A tryptophan on a loop marks this site on Arabidopsis thaliana PAP11 (probable plastid-lipid-associated protein 11, chloroplastic), together with a helix that mixes hydrophobic and charged side chains. Our binder is a helical minibinder of 120 residues. All structures and outcomes here are computed predictions about the interface, not measurements.

Target sequence: CSIFANPAQRAKRKLLELISEEDRGLRTQKDPKKRDEIVNAIESMTVIGRSSITTDDSLSATWRLLWTTEKEQLFIIEKAGLFGTTAGDVLQVIDVNKRILNNVITFPPDGVFFVRSDIDIASPQRVNFRFNSAVLRGKNWELPLPPFGKGWFENVYMDGEIRVAKDIRGDYLIVDRAPYNWTESFV

Starting binder: DPEEELKKALEALERLFRALKLLPESPEAYLELAKLLLRAAKLLARAAVEEDRAGNYQEANSLYMSAIFVLYRALWYLELALLQETDPSRREQLERLIKELEDKIREYMERAYQLEEKLS

Each trial is compared with the reference, the best design so far, beginning with the starting binder.

Leu75, on the binder's third helix, rests against target Phe75 and Lys79. Does the Leu75Tyr variant bind more tightly than the reference?

Prediction: No, far less tightly. The binder cannot be placed with confidence, so its new contacts are uncertain. Tyrosine may be too bulky here, and leucine stays.

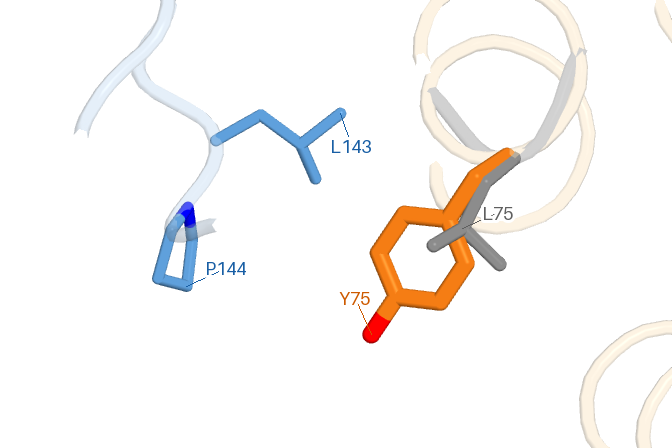
Leu75Tyr, with the old binder laid onto the new pose, shows the old side chain in gray, the new in orange, and target Leu143 and Pro144 in blue. Throughout, dashed lines are the polar contacts of just the one model drawn; the text counts only contacts that most of the models share.

Binder Tyr72 lies against Phe75, Ile76 and Phe83 of the target helix. After Tyr72Met, how well does the design bind?

Prediction: Probably about as well as before. Methionine keeps both phenylalanines and trades Ile76 for Lys79, so a flexible hydrophobic chain seems an adequate substitute. The edit is not kept.

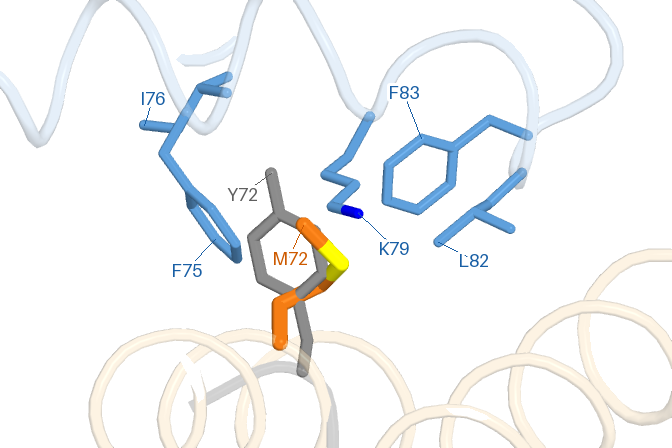
Tyr72Met is shown with target Phe75, Ile76, Lys79, Leu82 and Phe83.

Glu116, on the binder's fourth helix, only grazes target Asn140 and Trp141. How does Glu116Ile compare with the reference?

Prediction: It binds far more weakly, and no reliable pose emerges. The faint original contacts do not explain so large a loss. Glutamate stays.

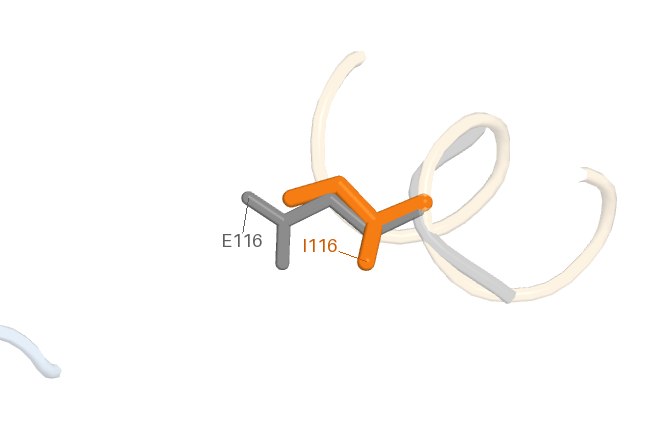
Glu116Ile is shown with the old binder laid onto the new pose.

Return to binder Tyr72, beside target Phe75, Ile76 and Phe83. With Tyr72Phe, does binding drop?

Prediction: No, it climbs. The ring keeps those partners and adds target Lys79 and Leu82, while binder Leu75 loses touch with Lys79. Removing the hydroxyl probably suits this oily patch, where a polar group is costly to bury. Phe72 enters the reference.

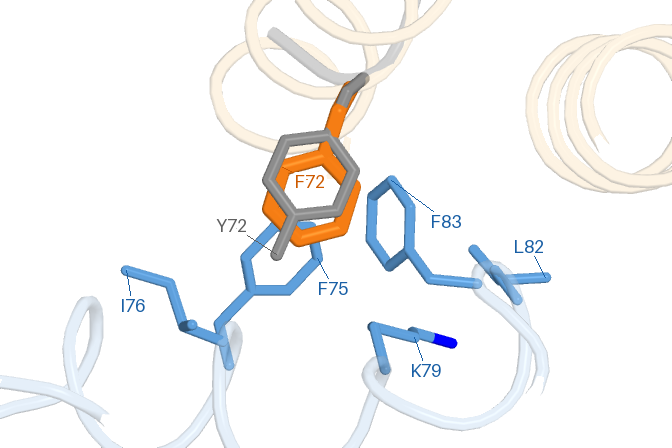
Tyr72Phe is shown with target Phe75, Ile76, Lys79, Leu82 and Phe83.

Glu102, on the binder's fourth helix, forms a salt bridge with target Lys79 and touches Leu82. Does Glu102Lys enhance binding?

Prediction: No, it greatly reduces binding, leaving the pose uncertain. Reversing the charge likely turns attraction to Lys79 into repulsion, and we keep glutamate.

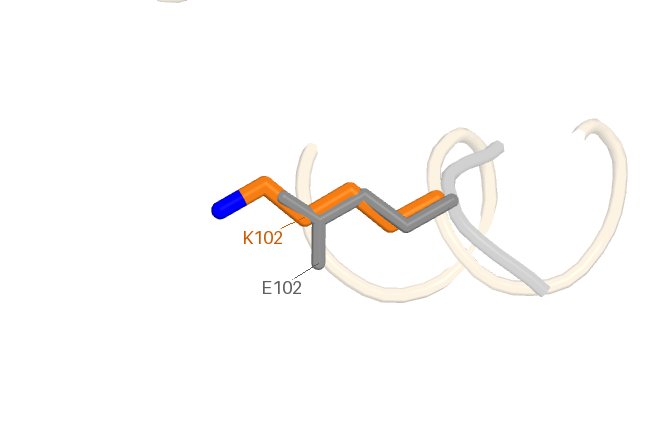
Glu102Lys is shown with the old binder superimposed on the new pose.

One turn along, binder Ile105 also leans on target Leu82. Does the Ile105Tyr variant bind more tightly than the reference?

Prediction: No, much less tightly. There is no trustworthy pose to inspect, but a long, rigid ring may not fit where isoleucine does. The reference is unchanged.

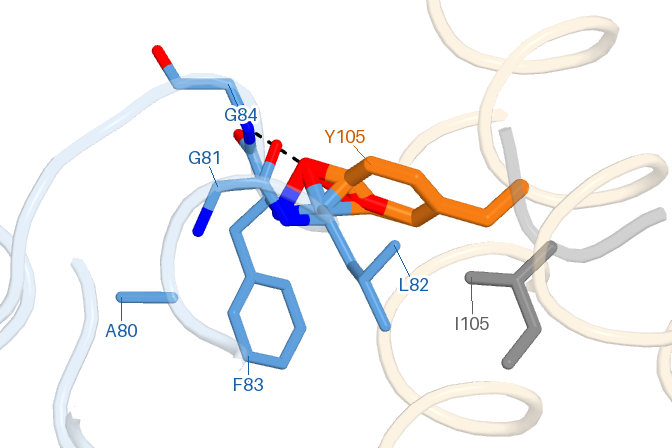
Ile105Tyr is shown with target Ala80, Gly81, Leu82, Phe83 and Gly84.

Asn61, on the binder's third helix, just brushes the target's loop tryptophan, Trp141. After Asn61Leu, how well does the design bind?

Prediction: Probably better than before. Leucine settles against Trp141, although binder Phe72 loses target Leu82. A hydrocarbon side chain plausibly covers the indole ring better than a polar amide does. Leu61 is carried forward.

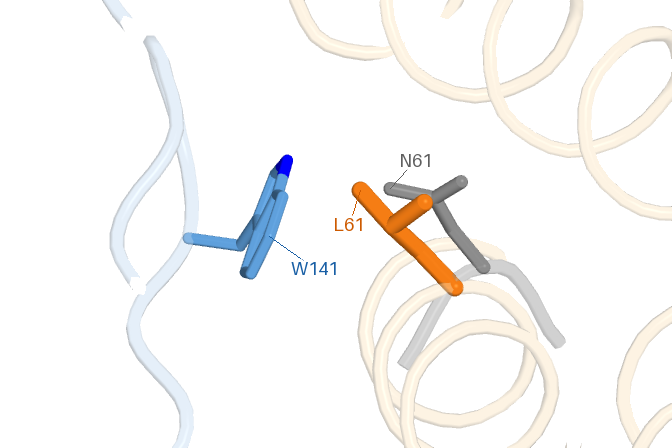
Asn61Leu is shown with target Trp141.

Next door, binder Ser62 has no lasting contact with the target. How does Ser62Asp compare with the reference?

Prediction: It binds about as the reference does. Aspartate only skims Trp141, presumably offering the ring little. New contacts elsewhere, including a salt bridge from binder Glu25 to target Arg169, bring no clear benefit. Serine stays.

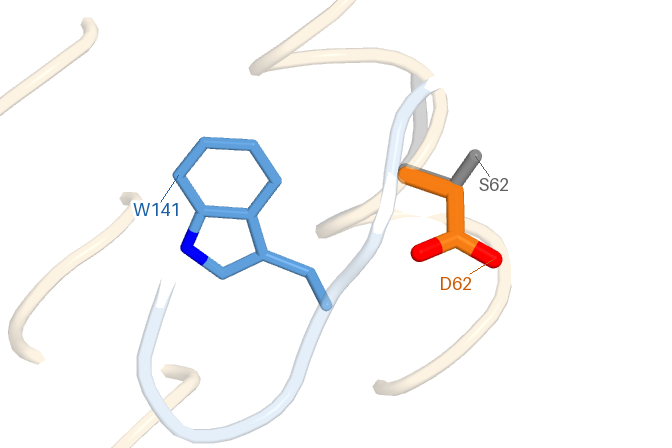
Ser62Asp is shown with target Trp141.

Take the same unengaged Ser62 and make the edit Ser62Leu. Does binding drop?

Prediction: No, it climbs. Leucine lies against Trp141, and binder Glu116 gains a hydrogen bond to the backbone of target Lys139, though binder Glu79 loses its salt bridge with target Lys79. Given the aspartate result, nonpolar cover for the tryptophan is the likely benefit. Leu62 joins the reference.

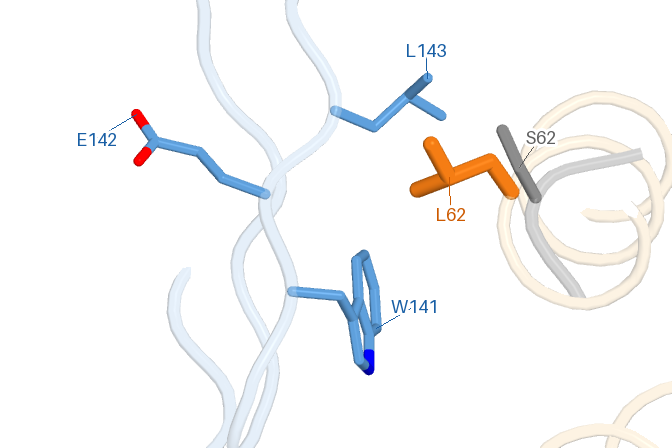
Ser62Leu is shown with target Trp141, Glu142 and Leu143.

Binder Leu62 now touches target Trp141, while binder Arg106, on the fourth helix, touches target Leu82. Do Leu62Phe and Arg106Met together enhance binding?

Prediction: No, binding is essentially unaltered. Phenylalanine only grazes target Trp141, Glu142 and Leu143, and methionine keeps the Leu82 contact. The edits could each be neutral or could offset one another. Neither is kept.

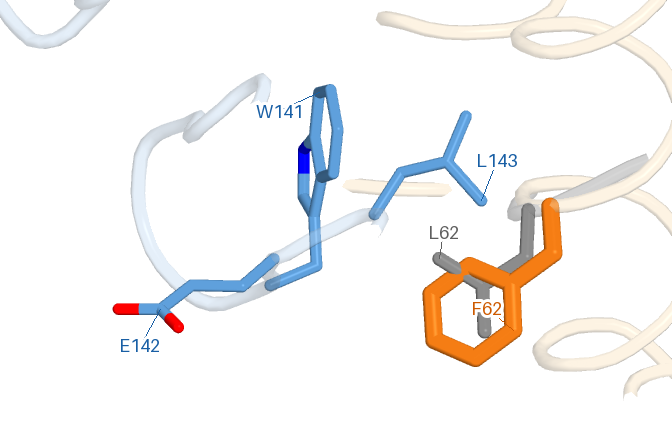
Leu62Phe is shown with target Trp141, Glu142 and Leu143.

On the binder's third helix, Met65 rests on target Trp141, and Leu83 scarcely reaches target Lys71. With Met65Phe and Leu83Glu, does the design bind more tightly than the reference?

Prediction: Yes, more tightly. Phe65 spans target Leu136 and Trp141, while Glu83 forms a salt bridge with Lys71. Aromatic packing and charge pairing may both help, but this trial cannot divide the credit. Both edits are carried forward.

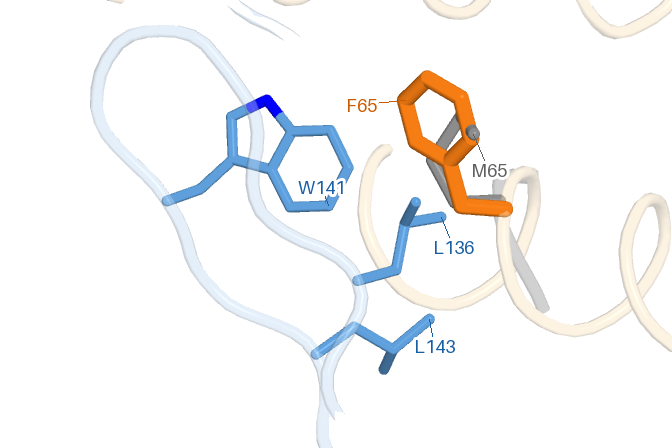
Met65Phe is shown with target Leu136, Trp141 and Leu143.

Binder Phe65 now sits against target Leu136 and Trp141. After Phe65Val, how well does the design bind?

Prediction: Probably less well than before. Valine touches both and adds target Leu143, but binder Leu62 loses Leu143, and binder Leu13 and Phe69 lose target Pro146. The smaller side chain may fill the space poorly and let the neighboring packing shift. Phenylalanine stays.

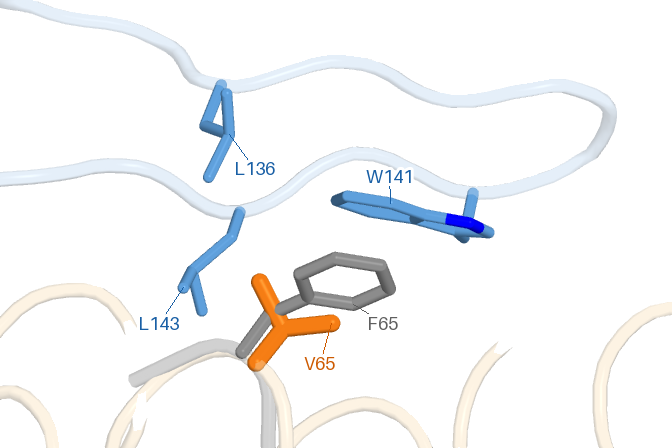
Phe65Val is shown with target Leu136, Trp141 and Leu143.

Binder Phe72 nestles among target Phe75, Ile76, Lys79 and Phe83. How does Phe72Lys compare with the reference?

Prediction: It binds far more weakly, with no dependable pose. Since flexible methionine can stand in for tyrosine here, the likelier problem is a positive charge in a hydrophobic patch beside Lys79. We keep Phe72.

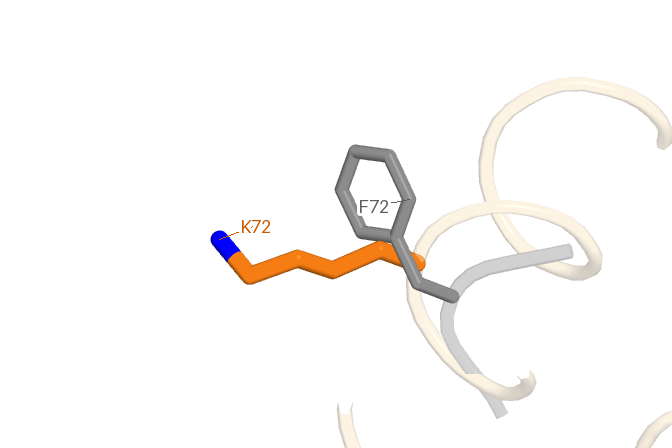
Phe72Lys is shown with the old binder overlaid on the new pose.

Arg73, on the binder's third helix, forms a salt bridge with target Glu72. With Arg73Asn, does binding drop?

Prediction: No, it holds roughly steady. Asparagine finds no regular partner, while binder Lys21 gains a hydrogen bond to the backbone of target Phe148. The bridge may contribute little, or the new bond may compensate. Arginine stays.

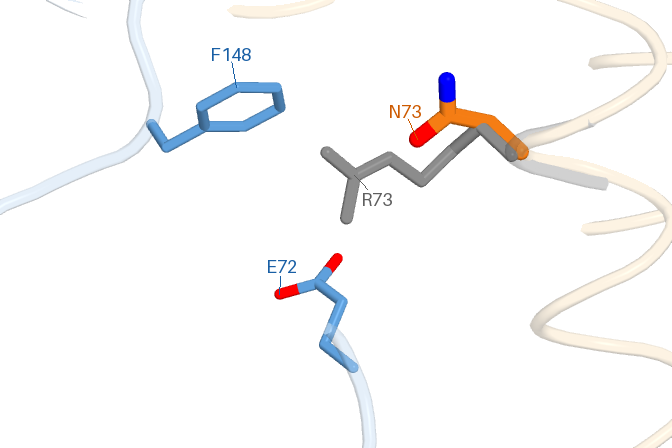
Arg73Asn is shown with target Glu72 and Phe148.

The best design overall carries Asn61Leu, Ser62Leu, Met65Phe, Tyr72Phe and Leu83Glu. It is predicted to bind far better than the start, with a confidently modelled interface.

Final binder: DPEEELKKALEALERLFRALKLLPESPEAYLELAKLLLRAAKLLARAAVEEDRAGNYQEALLLYFSAIFVLFRALWYLELALEQETDPSRREQLERLIKELEDKIREYMERAYQLEEKLS

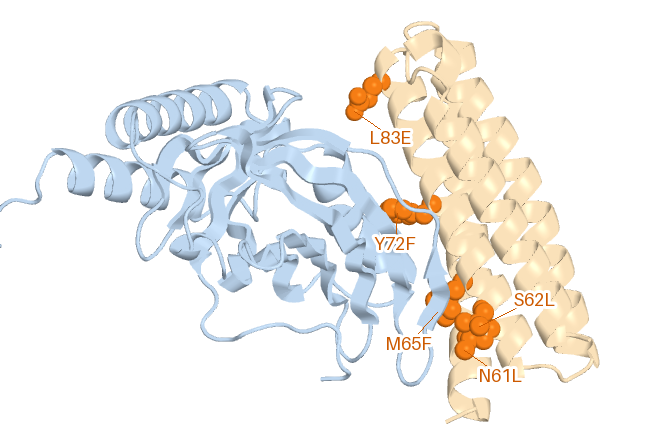
The whole final complex shows the target in pale blue, the binder in pale orange, and side chains that differ from the start as orange spheres.

So what does this target want? Around its Trp141, the predictions favor hydrophobic cover: leucines at binder positions 61 and 62, and phenylalanine over valine at 65. Against the target helix, they favor phenylalanine at binder position 72, with aliphatic Leu75 and Ile105 nearby.

They also favor keeping binder Glu102 opposite target Lys79, and binder Glu116, which in the final model hydrogen-bonds to target Trp141 and the backbone of Lys139. Binder Glu83 pairs with target Lys71, though its own worth is untested, and binder Arg73 appears replaceable. What the predictions warn against most is tyrosine at binder position 75 or 105, lysine at 72 or 102, and isoleucine at 116.